The target was a PqqD family protein from Nocardiopsis.

Target sequence: MSGSDPQLRRHHAVYTAADRDGAVLLHSTQNRLYGLNPSAAVLWERLSGGEDPDSVVSALSGLWGVNEERLRADVRGLTDTLVRLGLAVPEGGSR

Starting binder sequence: NNEEKKSKEELEEEIEILKLIIKMLKKKMEKGELEYIPPPFDAGAEEEEEEERGMSKEEKNKRFEKQLKKLEKRLKRAERMLKEQ

Computed backbone of the complex, before any changes:
Amino acid sequence: MSGSDPQLRRHHAVYTAADRDGAVLLHSTQNRLYGLNPSAAVLWERLSGGEDPDSVVSALSGLWGVNEERLRADVRGLTDTLVRLGLAVPEGGSR
Amino acid sequence: NNEEKKSKEELEEEIEILKLIIKMLKKKMEKGELEYIPPPFDAGAEEEEEEERGMSKEEKNKRFEKQLKKLEKRLKRAERMLKEQ
């Protein structure tokens, strides 16, 4: 499926405080709080803002000097985790 | 490039969000219920210690304590800016 991973948006109940050292995400209806390391926080902000995952992977693989295919797999894993935890919602997916 | 002051409503919202996150973070730290989303990738070497499991309670607390201090500084700054309105 090289078509792309689904674009995401932040779940409306999630509040975020992020800086260069990472992020803290609060899911206000679950009362759960999650920490993100700096790299995950950058991905979170771009992906939850609706950027196309393939574009994010291409830009960040170059910027970070990491293998693009590995980053793409890792972004897929992060995306799956964010959706499973209810922190993000796939675009156009569900009701 | 000089800071343009946020509106009163924007500052009030930021303060509310920061207070909520700080309050919940303190509770979770005290109970040891902190969760760290494992890095799904090796973005230049945090190295592969893939370990929510591998981190001791003390290591998790230290990381979140650093975040807590930064959030408290952000909150104090926002509160001062609101009073200057």

Every structure and every change in binding described here came from computation, and none was measured in a laboratory.

The first candidate, I37Q in the binder, ranked far worse than the start. I37 sat on a strand, pairing its backbone with target G35 and resting against target Y34, L36 and L85. Glutamine gave no reliable pose, probably because a polar amide suited this hydrophobic patch poorly. The starting design remained the baseline.

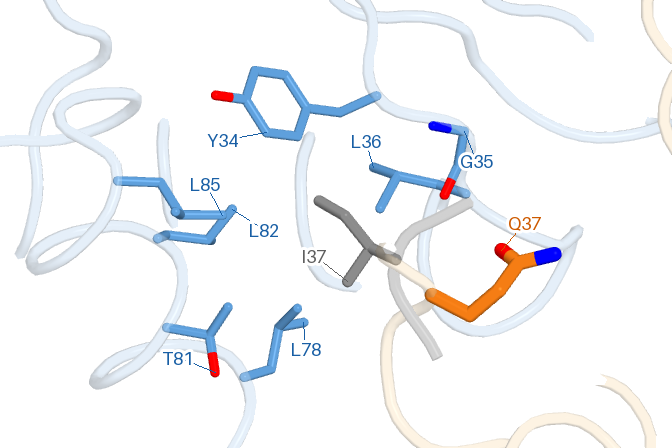
I37Q near target Y34, G35, L36 and L85, with the old side chain gray, the new one orange and the target blue. Each close-up shows one of several predicted models, with close polar atoms joined by dashes; the text goes by what most predictions agree on, which may be fewer bonds.

I37H+F41K was expected to reduce affinity sharply. Besides changing I37, it put a charge in the binder's loop, where F41 had lain against target S39 and W64. The complex could not be placed with confidence, and either loss of a hydrophobic side chain could have been responsible.

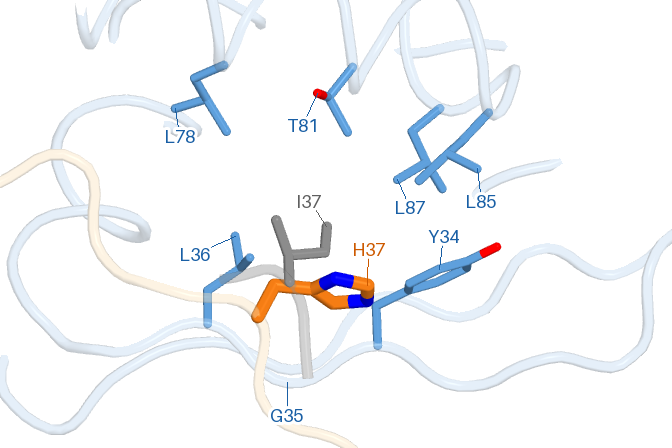
I37H near target Y34, L36 and L85.

M24Y+Y36S ranked worse. On the binder's first helix, M24 had touched target L26 and L33; tyrosine kept L26 and hydrogen-bonded to target N31, but lost L33. On the strand, Y36 had covered target G35, L36 and N37 and hydrogen-bonded to the N37 backbone, whereas serine only grazed G35. The new bond apparently did not repay the lost packing.

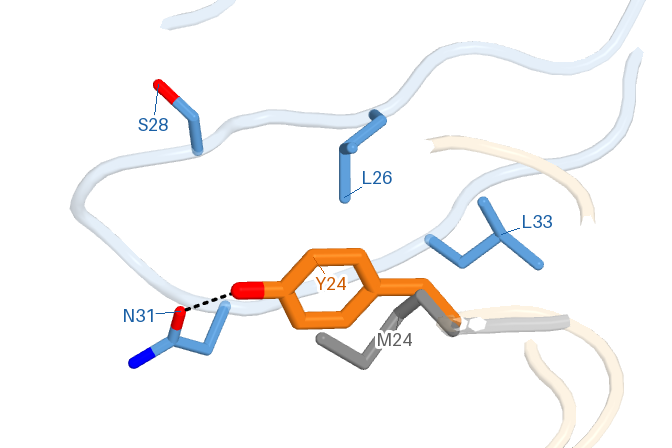
M24Y near target L26, N31 and L33.

Y36N+E46D also ranked worse, and its pose was uncertain. Binder E46, on the second helix, had no lasting target contact, so suspicion fell mainly on the loss of the Y36 ring.

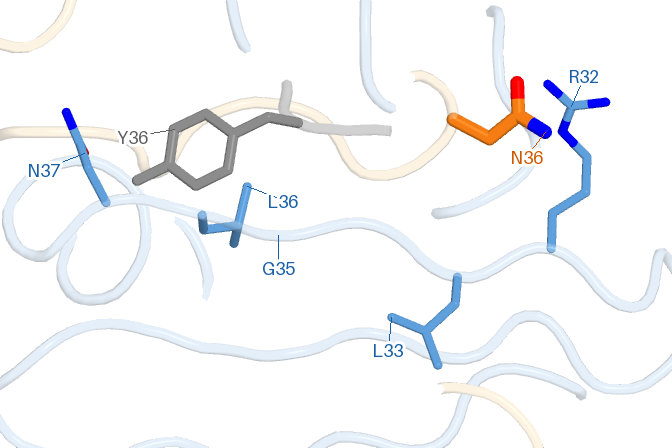
Y36N, overlaid on the earlier pose, near target G35, L36 and N37.

I37Y+F41E was expected to reduce affinity. No dependable pose emerged. Tyrosine may have fitted the isoleucine's hydrophobic site badly, or glutamate may have been a poor neighbor for target W64.

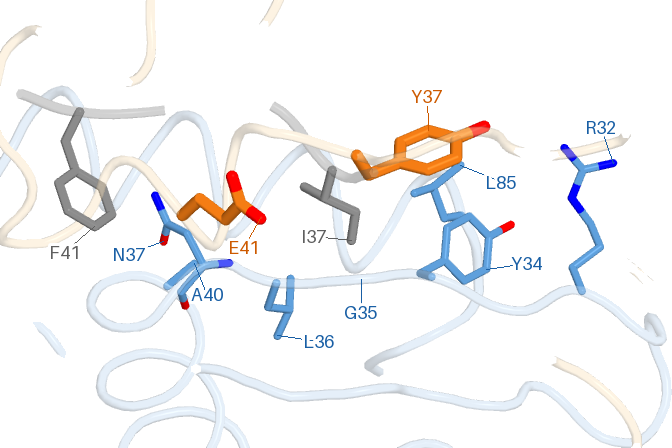
I37Y+F41E, overlaid on the earlier pose, near target Y34, L36 and L85.

Y36Q, on its own, ranked far worse. The binder again lacked a settled position. Serine, asparagine and glutamine could all form hydrogen bonds, so what they lacked was probably the broad ring lying along target G35 to N37.

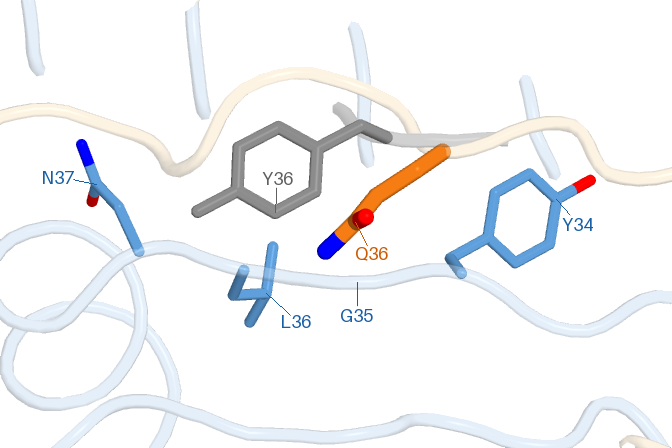
Y36Q, overlaid on the earlier pose, near target G35, L36 and N37.

F41I was expected to enhance affinity and became the baseline. The binder's phenylalanine had met target S39 and W64, while isoleucine merely brushed target D74. These contacts did not explain the gain, though this replacement, unlike lysine or glutamate, kept the position hydrophobic.

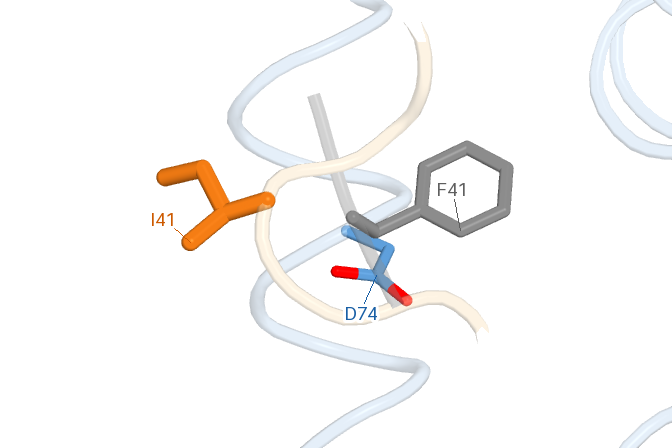
F41I near target D74, with the old binder overlaid on the new pose.

P39Y+Q67H ranked better, and both replacements were carried forward. In the binder's loop, P39 had scarcely reached target N37. Y39 made a backbone hydrogen bond to it and packed against target S39, A40, L43, D74 and L78. On the third helix, H67 kept glutamine's contact with target V24 and added G22, while binder F64 gained target L33. Tyrosine plausibly filled a partly hydrophobic space between target helices, although its share of the gain was not isolated.

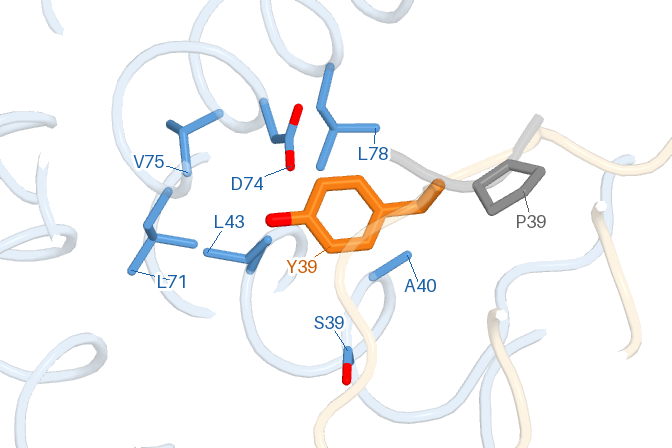
P39Y near target S39, A40, L43, D74 and L78.

With A43L+F64Y, affinity was expected to fall steeply. The binder's loop residue A43 had touched target W64, and its third-helix F64 had rested on target L33, Y34 and G35. Both replacements added bulk, and tyrosine added a hydroxyl. Crowding was a possible cause, but there was no trustworthy pose to show it.

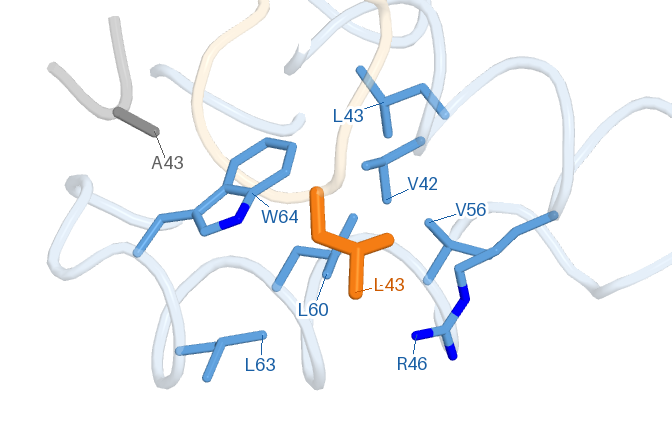
A43L, overlaid on the earlier pose, near target L43, L60 and W64.

P40I+A43P ranked far worse. Binder position 40 exchanged packing on target D74 for a light touch on N37, and position 43 lost target W64. Binder Y36 also lost its hydrogen bond to the target L36 backbone and its packing on N37, and Y39 came away from target S39. Moving a rigid proline along the loop may have disturbed its neighbors.

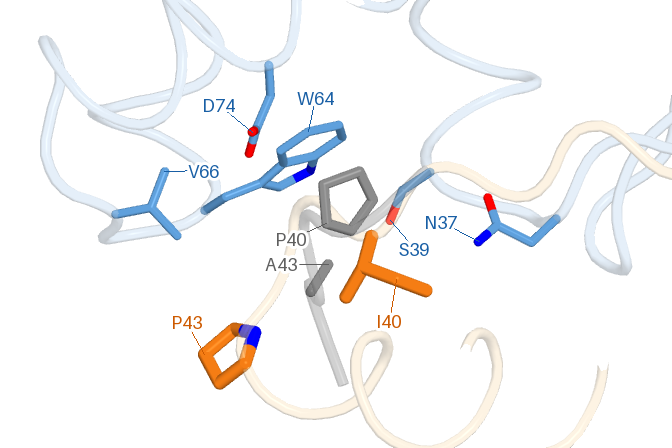
P40I+A43P near target N37, S39, W64 and D74.

P38Q+K70N was expected to enhance affinity, making it the new baseline. Binder P38 had made no stable contact, whereas glutamine lay against target N37. On the third helix, N70 traded lysine's salt bridge with target D21 for hydrogen bonds to both D19 and D21. Binder H67 gained a hydrogen bond to D19, K66 met D21, and Y39 gained a backbone bond to target S39. The richer polar network seemed to outweigh two lost contacts, binder I37 with target L85 and binder P40 with target D74.

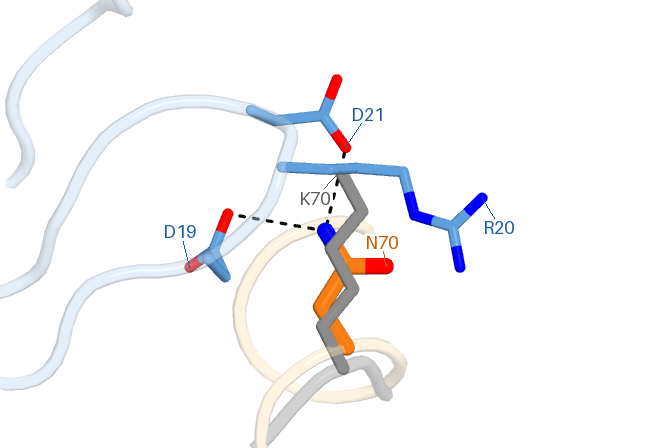
K70N near target D19, R20 and D21.

L25Y+E35M ranked far worse and yielded no credible pose. Binder L25, on the first helix, had packed on target L33. Binder E35, on the strand, had formed a salt bridge with target R32, touched Y34 and paired with the G35 backbone. Methionine could not supply that charge, and tyrosine may have been too large beside L33.

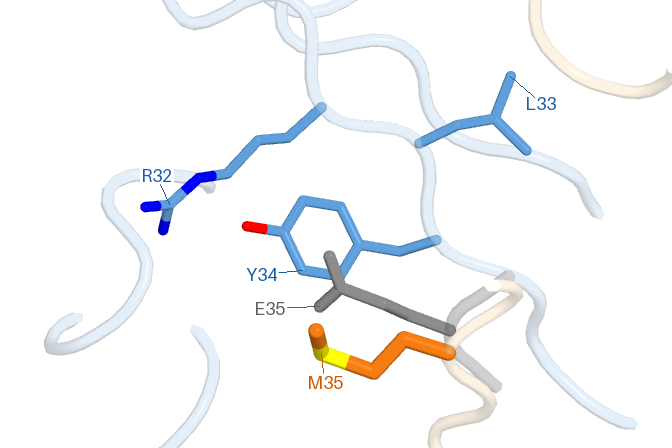
E35M near target R32, L33 and Y34.

P40L+K66E ranked about level with the baseline and was not kept. Like the proline, binder L40 made only glancing contact. E66 replaced a lysine against target D21 with a like charge nearby. Any repulsion was apparently small or offset.

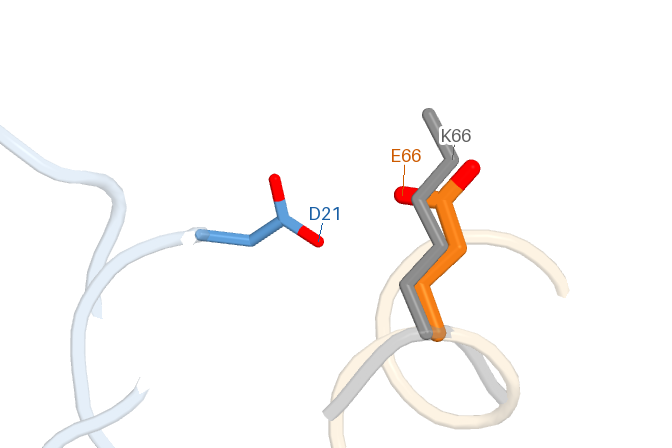
K66E near target D21.

G44L was expected to leave affinity essentially unchanged. The binder's loop glycine had no regular partner, while leucine packed on target R70 and made a backbone hydrogen bond to it. The added contacts brought no predicted benefit, and the glycine stayed.

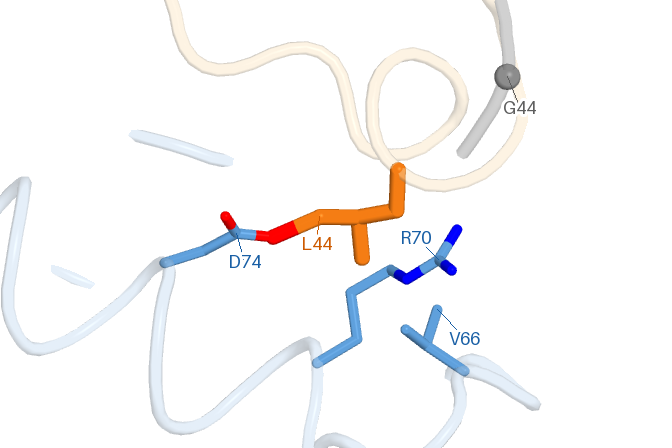
G44L near target V66, R70 and D74, with the old binder overlaid on the new pose.

For E35Q+H67Y, a large reduction in affinity was expected. Binder Q35 kept the backbone pairing and the contact with target Y34, but lost the R32 salt bridge. Y67 retained target G22 and V24 and hydrogen-bonded to the L36 backbone, but gave up histidine's bond to D19 and its packing on D19, D21 and A23. Binder Y36 and Y39 each lost a hydrogen bond too. Losing polar anchors at two sites probably loosened the wider interface.

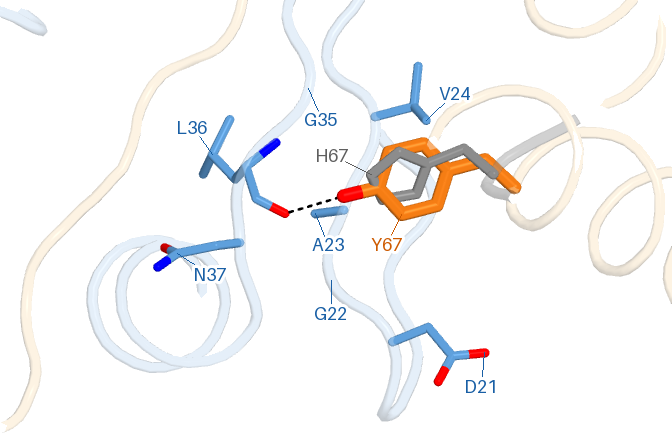
H67Y near target D21, G22, V24 and L36.

L25I+P40I ranked better and was adopted as the baseline. Binder I25 kept target L33 and added V24, while I40, like proline, only skimmed target N37 and S39. Binder K28 gained packing on target N31 and L33, and E35 gained a backbone bond to L33. The branched I25 may have seated the helix more snugly, though it was not tested alone. This result also suggested that A43P had been the main problem in the earlier pairing with P40I.

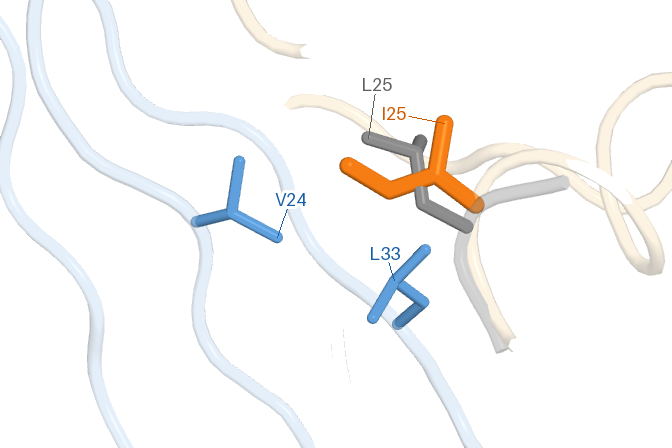
L25I near target V24 and L33.

E35L+H67D ranked far worse. Binder L35 lost the salt bridge and the backbone pairing, retaining only a faint contact with target L33. D67 kept just target V24, and its negative charge was presumably unwelcome near target D19 and D21. Farther away, binder Y36 lost its bond to target L36, and binder A43 and E48 lost theirs to target R70.

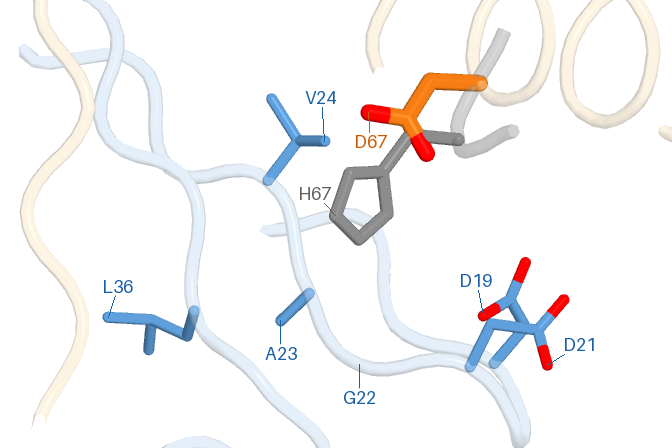
H67D near target D19, D21 and V24.

The best design overall was therefore the baseline carrying L25I+P38Q+P39Y+P40I+F41I+Q67H+K70N. It ranked far better than the start, with a confidently predicted interface.

Final binder sequence: NNEEKKSKEELEEEIEILKLIIKMIKKKMEKGELEYIQYIIDAGAEEEEEEERGMSKEEKNKRFEKHLKNLEKRLKRAERMLKEQ

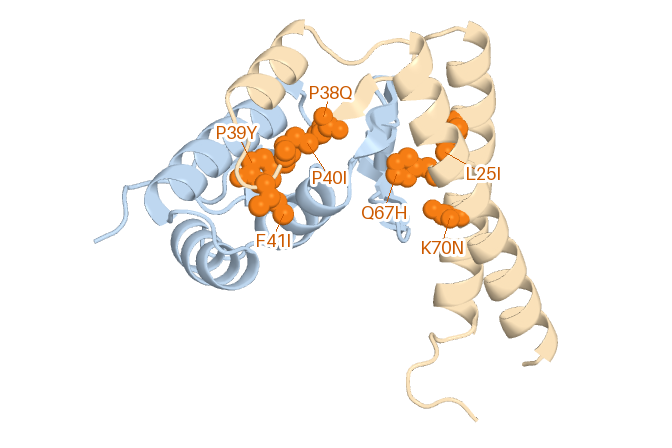
The final complex, with the target pale blue, the binder pale orange and the side chains that differ from the start as orange spheres.

The predictions favored a binder strand paired with target L33 to G35, carrying an acidic E35 for target R32, an aromatic Y36 along target G35 to N37, and an aliphatic I37 against target Y34 and L36. Polar replacements at binder 36 or 37 ranked worse, as did every candidate that removed the charge at 35, though those always included a second replacement.

Around that strand, the predictions favored aliphatic side chains on the binder's first helix, including I21 and I25, over target V24, L26 and L33. In the binder's loop they favored Q38 beside target N37, the large Y39 reaching target A40, L43 and D74, and a hydrophobic I41, which in the final model lay against target S39 and W64. On the third helix they favored F64 against the target strand, with the hydrogen-bonding H67 and N70 facing target D19 and D21.

Binder positions 40, 44 and 66 appeared more tolerant. On the evidence of paired replacements, the choices to avoid were a charge at binder 41, leucine or proline at 43, tyrosine at 24, 25, 37, 64 or 67, and aspartate at 67.